Q: A tyrosine flanked by small, polar and oily neighbours marks the site where a 90-residue minibinder meets its target, the MxaH protein of an Advenella species.

The target is MVLLAAILSGCGEEPQEDPVLTAPTIVTQDDELTKDWLKREDNVDPAQWMAEKEAANDPAYDKEAATAEIRELLDRANENFVESARMIANRAVQLQNTLASKGINERARDIIVKLNSIKNPSIQSARFGALCQYYSTLREQGMSSDDALNTLSRHDASQMH

The starting binder is MSEDEIEDEEDLLEDFIEVYKFQFEMIGPSEEGLQLIVKSFKEFNPDASEEAYELVEKMANEQSFIPDKDEAVEEMRKQAREFVAKKKKQ

Computed backbone of the complex, before any changes:
């Protein structure tokens, strides 16, 4: 169904949103790789999904190499966090998008590397999503990436008393 | 709401509770800090249900009076379990 009103993306001052209508049936959206969030029933390799988002429309982008690199990053993160690789990918892409809305550009794969590098003895089975949210909070306060990571790495504030 | 969506919202609430613990460990509880993590929860989870938003707002408001951290976490987990149980019955 094509909705003419939906084509008019002049819905005002909403911070950013692409109107859903830019995903009308004419756009090739039957590809599982265009989803904004991977559900359990979506039969999609999260690494391929992340690589597709990174490629955007860049014909020089090597999707196969990127997928392999991202898959390794997801596997290593899944060893350290309680979430599945699918959820780690979802959260990393979500954090990337949240930061982009604030003018901060960090790729989802780089977020995974950074948060997986945190050594914190008091966070035994740290939740990747919680780290993403608190990282976003610190960055919104104006912290640099390094300062935010250092704050999270000093995660045992009780040992600092 | 499907069972997968309920489980996703359960994960969001567990994440929020861990964020509260991070903030408590770093700077202790404060009304401004709790409102900041509520704001960040909504920005980070724009597709979360209005009921989830109301719950994290309630959690932050109640815990701003600075009870023991472990007691606050236990209460928030109890409320998250009740939220999940209610959603499964709908």

How do they fit together?

A: The binder's first helix runs past target Arg40, Arg127, Ala130 and that tyrosine, Tyr134, while its second reaches target Gln94, Leu95 and Gln133. Every structure and effect here is computed, and none is measured. Each step is compared with the parent sequence, the best design so far.

Q: Can mutating binder phenylalanine 44 to lysine be regarded as beneficial?

A: No, it is predicted to be very detrimental. On the second helix, the ring rests against target Arg91, Gln94, Leu95, Cys132 and Gln133. Lysine makes backbone hydrogen bonds but packs only against Gln94, and the binder shifts. A charge probably suits this partly oily patch poorly.

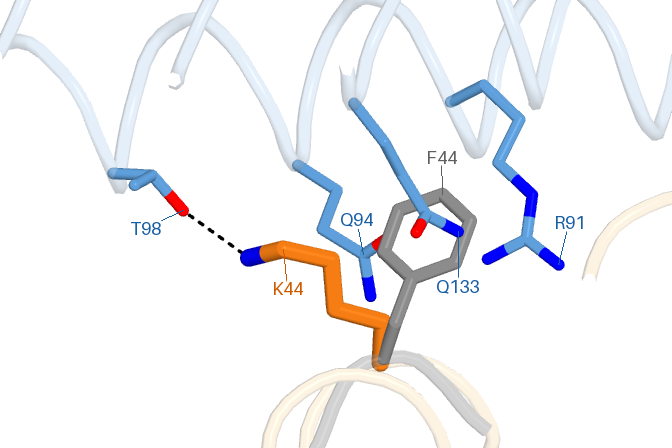
Phenylalanine 44 (gray, old binder overlaid on the new pose) to lysine (orange), with target Arg91, Gln94, Thr98 and Gln133 in blue. Here and below, any dashes link polar atoms that lie close in one sampled model; some don't hold up in repeat predictions, and the text doesn't count them.

Q: How does phenylalanine 16 to leucine, with glutamate 18 to isoleucine, rank against the parent sequence?

A: Below it in predicted binding. On the first helix, either residue at 16 only grazes target Gln133, while Ile18 keeps target Arg127 and Ala130 and adds Ser125. These contacts do not explain the decline.

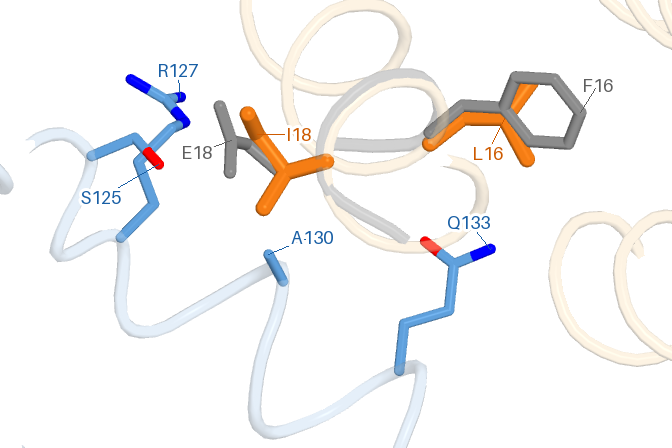
Glutamate 18 to isoleucine and phenylalanine 16 to leucine, with target Ser125, Arg127, Ala130 and Gln133.

Q: Would aspartate 4 to asparagine, with phenylalanine 44 to methionine, tighten or loosen the grip?

A: Neither, by prediction, so the parent sequence stays. Asn4, early in the first helix, trades a salt bridge with target Arg40 for a hydrogen bond to Glu41. Met44 covers much the same target patch as the ring, including Leu95 and Cys132, so it may be a fair hydrophobic substitute.

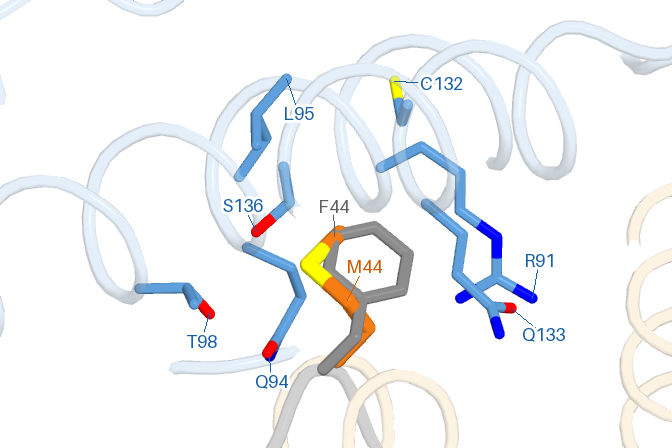
Phenylalanine 44 to methionine, with target Gln94, Leu95, Thr98 and Cys132.

Q: Does aspartate 15 to serine, with valine 19 to threonine, tend to improve or spoil binding?

A: It is predicted to spoil it badly. Midway along the first helix, Ser15 gives up salt bridges to target Arg91 and Arg127, and binder positions 15, 18 and 19 all lose target Ala130. Lost packing may matter, but neither mutation is isolated.

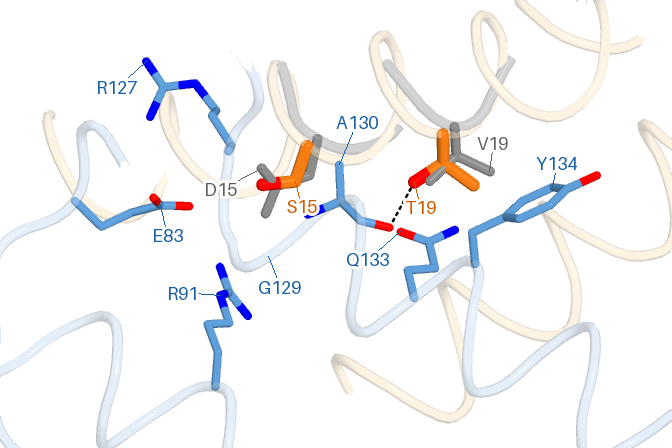
Aspartate 15 to serine and valine 19 to threonine, with target Arg91, Arg127, Ala130 and Tyr134.

Q: Is binding lower or higher after valine 19 to threonine with phenylalanine 22 to methionine?

A: Lower, as modelled. Thr19 again loses target Ala130, perhaps because a hydroxyl suits that methyl group poorly. Met22, a turn further along, retains the ring's target partners Ile123, Ala130, Leu131 and Tyr134 and adds Ser125. Either mutation could be responsible.

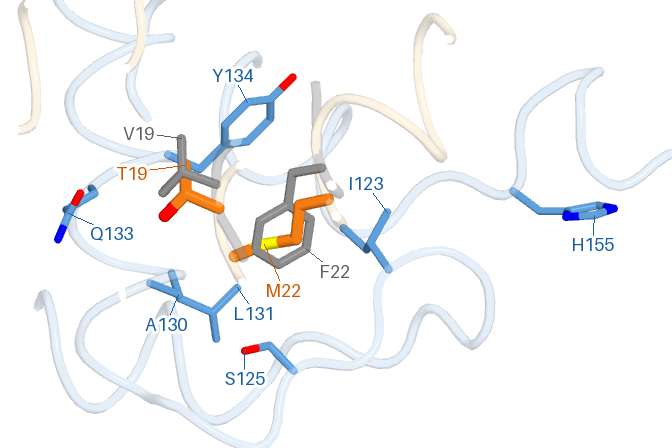
Phenylalanine 22 to methionine and valine 19 to threonine, with target Ile123, Ala130, Leu131 and Tyr134.

Q: Is glutamate 25 to arginine, with phenylalanine 44 to tyrosine, harmful or helpful?

A: Harmful, the predictions suggest. Arg25 turns glancing contacts into packing on target His155 and a hydrogen bond to Ser158. Tyr44 preserves the ring's packing and bonds to the backbone of target Arg91, though the bond to Gln94 goes. The contacts offer no clear cause.

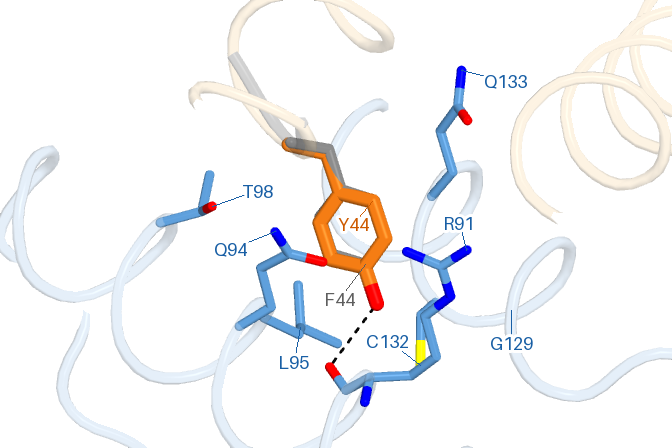
Phenylalanine 44 to tyrosine, old binder overlaid on the new pose, with target Arg91, Gln94, Leu95 and Cys132.

Q: Can glutamate 14 to lysine, with valine 19 to glutamate, be considered beneficial?

A: No, it is computed to be strongly detrimental. Binder position 14 still lies against target Arg127, now with a like charge. Glu19 gains a hydrogen bond to target Thr137 but leaves Ala130. Both new charges are plausibly misplaced.

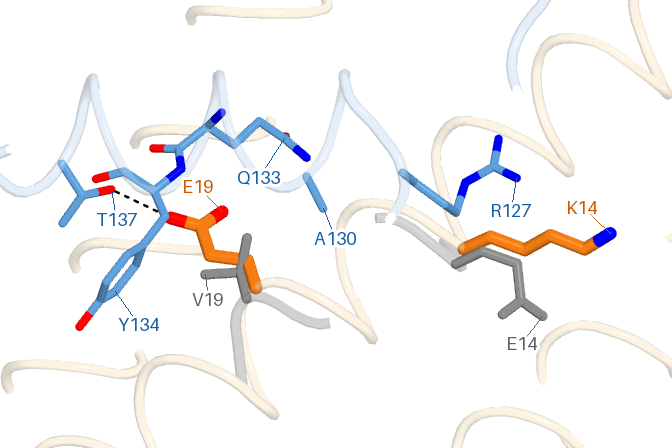
Valine 19 to glutamate and glutamate 14 to lysine, with target Arg127, Ala130, Tyr134 and Thr137.

Q: Where does phenylalanine 16 to arginine rank?

A: Far below the parent sequence in predicted binding. Arginine hydrogen-bonds to target Gln133, which the ring only brushes, but the binder moves. Its Asp4 loses the salt bridge to target Arg40, and its Ser40 the hydrogen bond to target Thr137. Phe16 may support the binder's own fold.

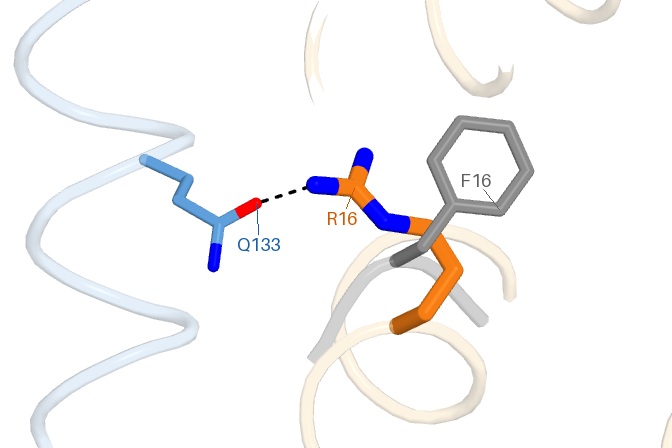
Phenylalanine 16 to arginine, with target Gln133.

Q: Would phenylalanine 22 to histidine tighten or loosen the grip?

A: Loosen it greatly, in the model. Histidine touches target Tyr134 and His155 but loses Ile123, Ala130 and Leu131. The smaller, more polar ring seems a poor match for that hydrophobic surface.

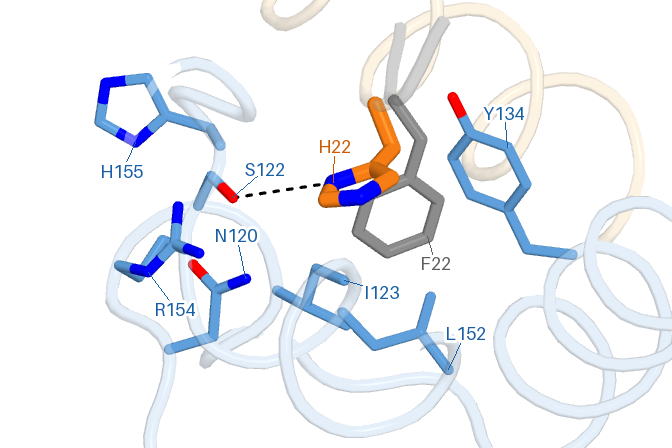
Phenylalanine 22 to histidine, with target Ile123, Tyr134, Leu152 and His155.

Q: Does phenylalanine 22 to valine, with phenylalanine 44 to asparagine, improve or spoil binding?

A: It is expected to spoil it severely. Val22 no longer reaches target Ala130 or Leu131, Asn44 packs only against target Gln94, and the binder changes position. Both hydrophobic anchors are probably weakened.

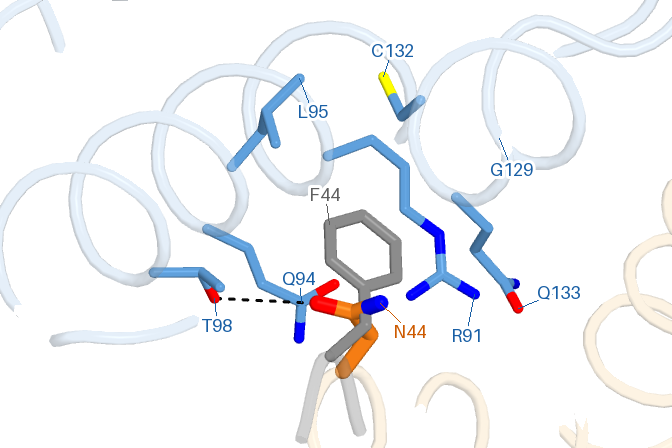
Phenylalanine 44 to asparagine, with target Arg91, Gln94, Leu95 and Cys132.

Q: Is binding lower or higher after glutamate 7 to tyrosine with glutamine 23 to methionine?

A: Predicted binding is lower. Tyr7 forfeits a salt bridge to target Arg40, and Met23 only skims target Tyr134, where glutamine packs. Either loss along the first helix could contribute.

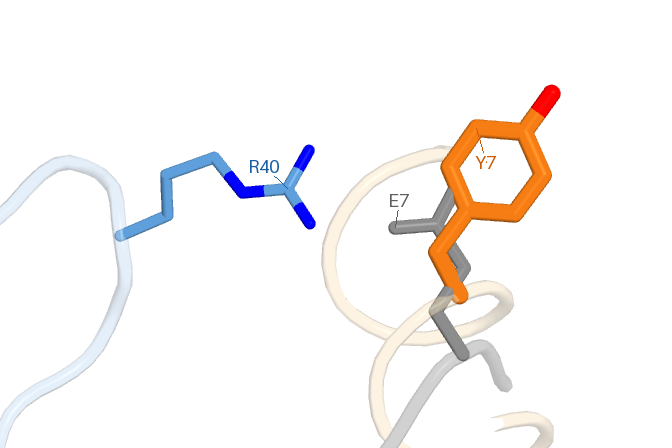
Glutamate 7 to tyrosine, with target Arg40.

Q: Is aspartate 15 to isoleucine harmful or helpful?

A: Helpful, by prediction, and it enters the parent sequence. Aspartate forms salt bridges with target Arg91 and Arg127 but sits near the like-charged Glu83. Isoleucine sheds those interactions and packs against target Arg127, Gly129 and Ala130, while binder Phe22 gains target Leu152. Nonpolar bulk appears worth more than charge here, which fits the poor showing of the variant with small, polar serine.

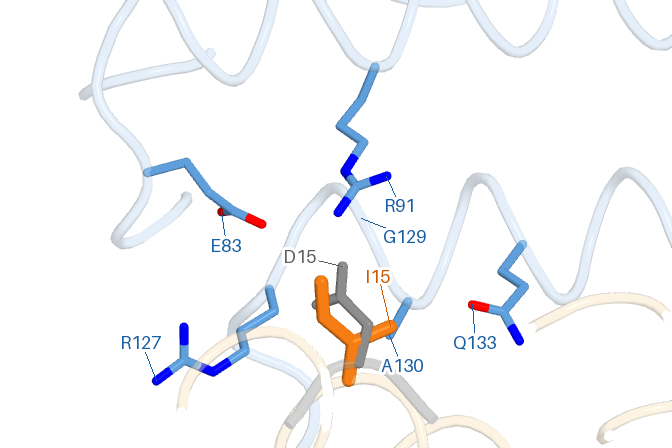
Aspartate 15 to isoleucine, with target Glu83, Arg91, Arg127, Gly129 and Ala130.

Q: With binder Ile15 in place, can phenylalanine 22 to valine alone be regarded as beneficial?

A: No, it is predicted to be highly detrimental. The ring now spans target Ser125, Ala130, Leu131, Tyr134 and Leu152, whereas valine reaches just Ile123 and Tyr134. Hydrophobicity without size seems insufficient.

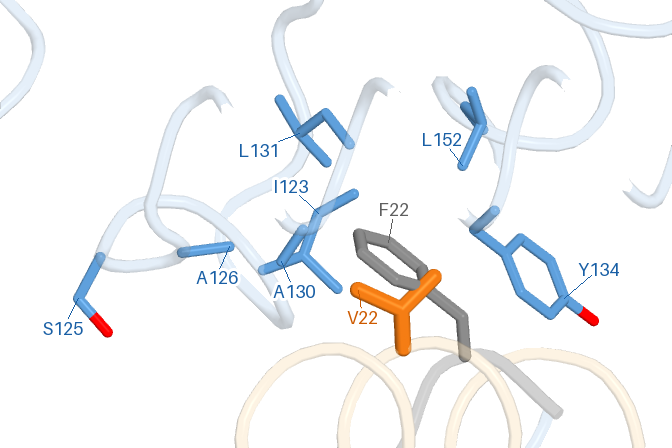
Phenylalanine 22 to valine, with target Ile123, Ala130, Leu131, Tyr134 and Leu152.

Q: How does phenylalanine 22 to lysine rank?

A: Far below the parent sequence, as computed. Lysine gives up the ring's packing and scarcely meets target Leu131 and Tyr134, and binder Gln23 loses its hydrogen bond to that tyrosine. Burying a charge here is probably too costly.

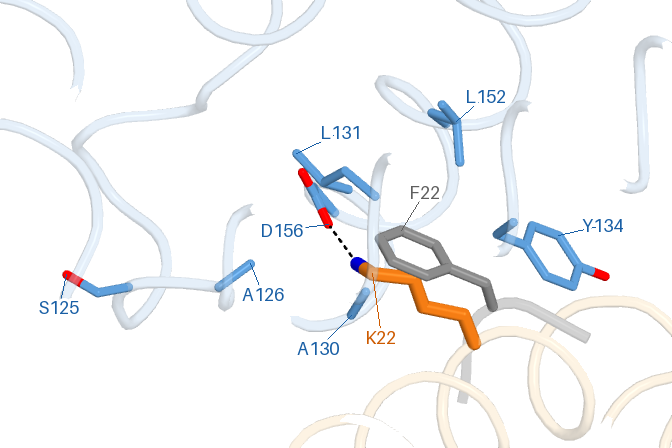
Phenylalanine 22 to lysine, with target Ala130, Leu131, Tyr134 and Leu152.

Q: Would glutamine 23 to isoleucine, with phenylalanine 44 to glutamate, tighten or loosen the grip?

A: Loosen it sharply, the prediction says. In the parent sequence, Gln23 bonds to target Tyr134 and Phe44 covers the patch around target Leu95. The variant cannot be placed reliably, so its contacts are unknown, though a charge at binder position 44 is again suspect.

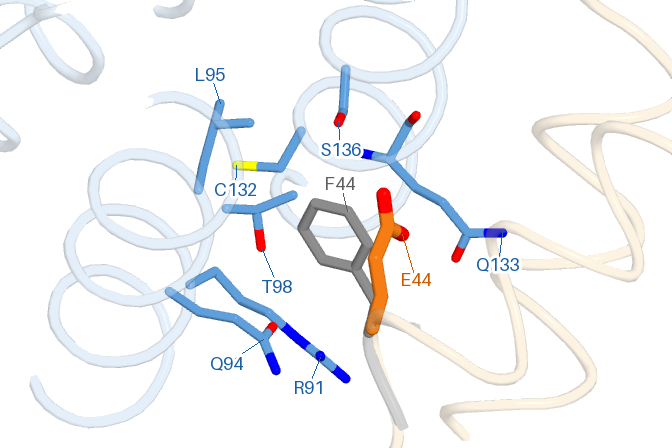
Phenylalanine 44 to glutamate, overlaid on the parent's pose, with target Gln94, Leu95, Thr98 and Gln133.

Q: Does glutamate 25 to lysine, with glutamate 71 to lysine, tend to improve or spoil binding?

A: It tends to spoil modelled binding. Neither glutamate has a lasting target contact. Lys25 reaches target His155, while Lys71, on the fourth helix, gains no partner. Binder Phe22 loses target Leu152, but the cause remains unclear.

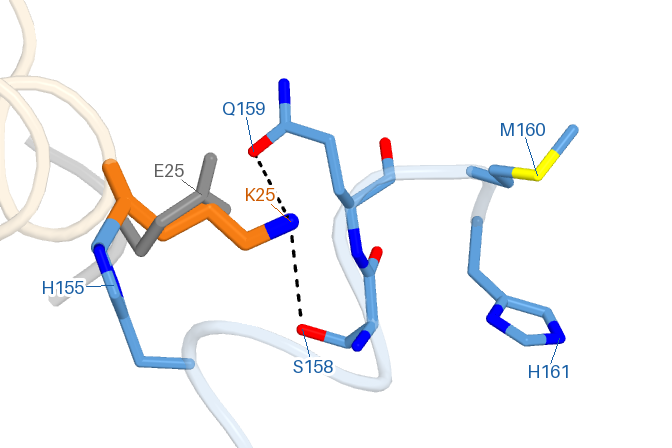
Glutamate 25 to lysine, with target His155 and Ser158.

Q: Is binding lower or higher after asparagine 45 to tryptophan?

A: Lower, as predicted. In the loop after the second helix, tryptophan packs against target Arg91 and Gln94 and bonds to Gln133. However, binder positions 44 and 45 both lose hydrogen bonds to target Arg91, which may outweigh those gains.

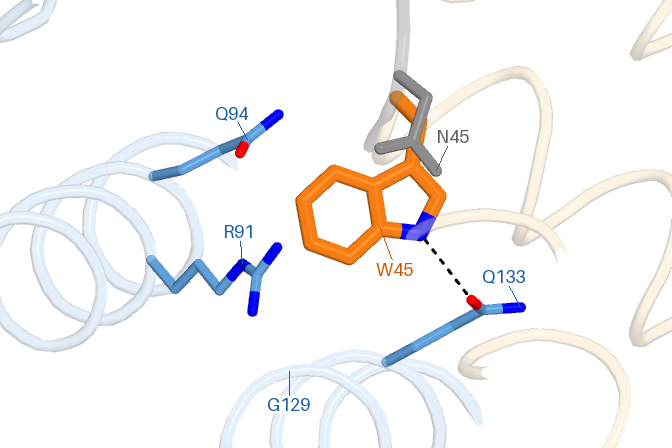
Asparagine 45 to tryptophan, with target Arg91, Gln94 and Gln133.

Q: Is aspartate 4 to asparagine, with methionine 26 to arginine, harmful or helpful?

A: Helpful in the predictions, and both mutations are kept. Asn4 rests on target Arg40 as aspartate does. Arg26, late in the first helix, retains methionine's packing on target Tyr134 and Thr151, adds Leu138, and hydrogen-bonds to Tyr134 and Gln141. Its long stem and polar tip plausibly suit this mixed surface, although neither mutation is tested alone.

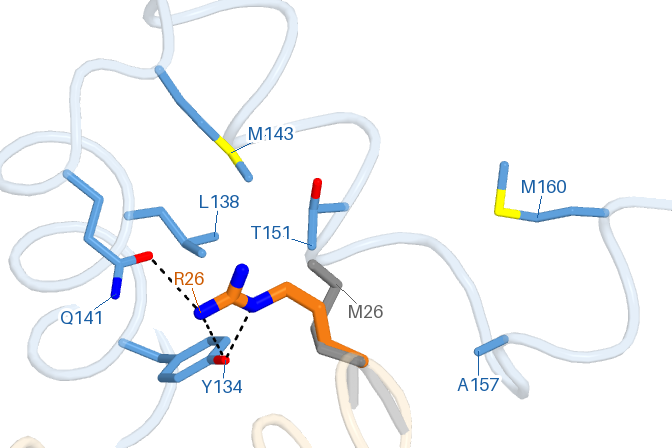
Methionine 26 to arginine, with target Tyr134, Leu138, Gln141 and Thr151.

Q: Which design is best overall?

A: The one carrying Asn4, Ile15 and Arg26, which is predicted to bind far better than the start and has a confidently modelled interface.

Its sequence is MSENEIEDEEDLLEIFIEVYKFQFERIGPSEEGLQLIVKSFKEFNPDASEEAYELVEKMANEQSFIPDKDEAVEEMRKQAREFVAKKKKQ

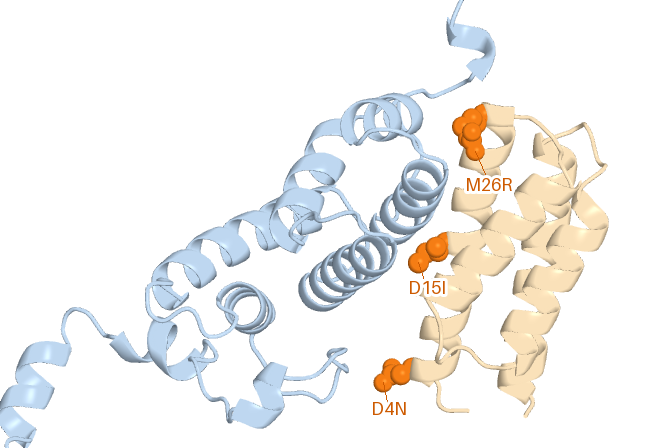
The final complex, with the target pale blue, the binder pale orange and the side chains changed from the start as orange spheres.

Q: What does this target want from a binder?

A: The predictions favor two large hydrophobic anchors: binder Phe22 against target Ala130, Leu131 and Tyr134, and binder Phe44, or possibly methionine, against target Gln94, Leu95 and Gln133. Around target Ala130 they favor the binder's nonpolar Ile15 and Val19, with its Phe16 retained nearby. At the edges they favor hydrogen bonding, from binder Asn45 to target Arg91 and probably from binder Gln23 and Arg26 to target Tyr134.

They disfavor small or polar replacements for the anchors, charges at binder positions 16, 22, 44 and probably 19, and tryptophan at 45. Extra contacts alone do not guarantee better predicted binding, and a salt bridge can be worth trading for nonpolar packing.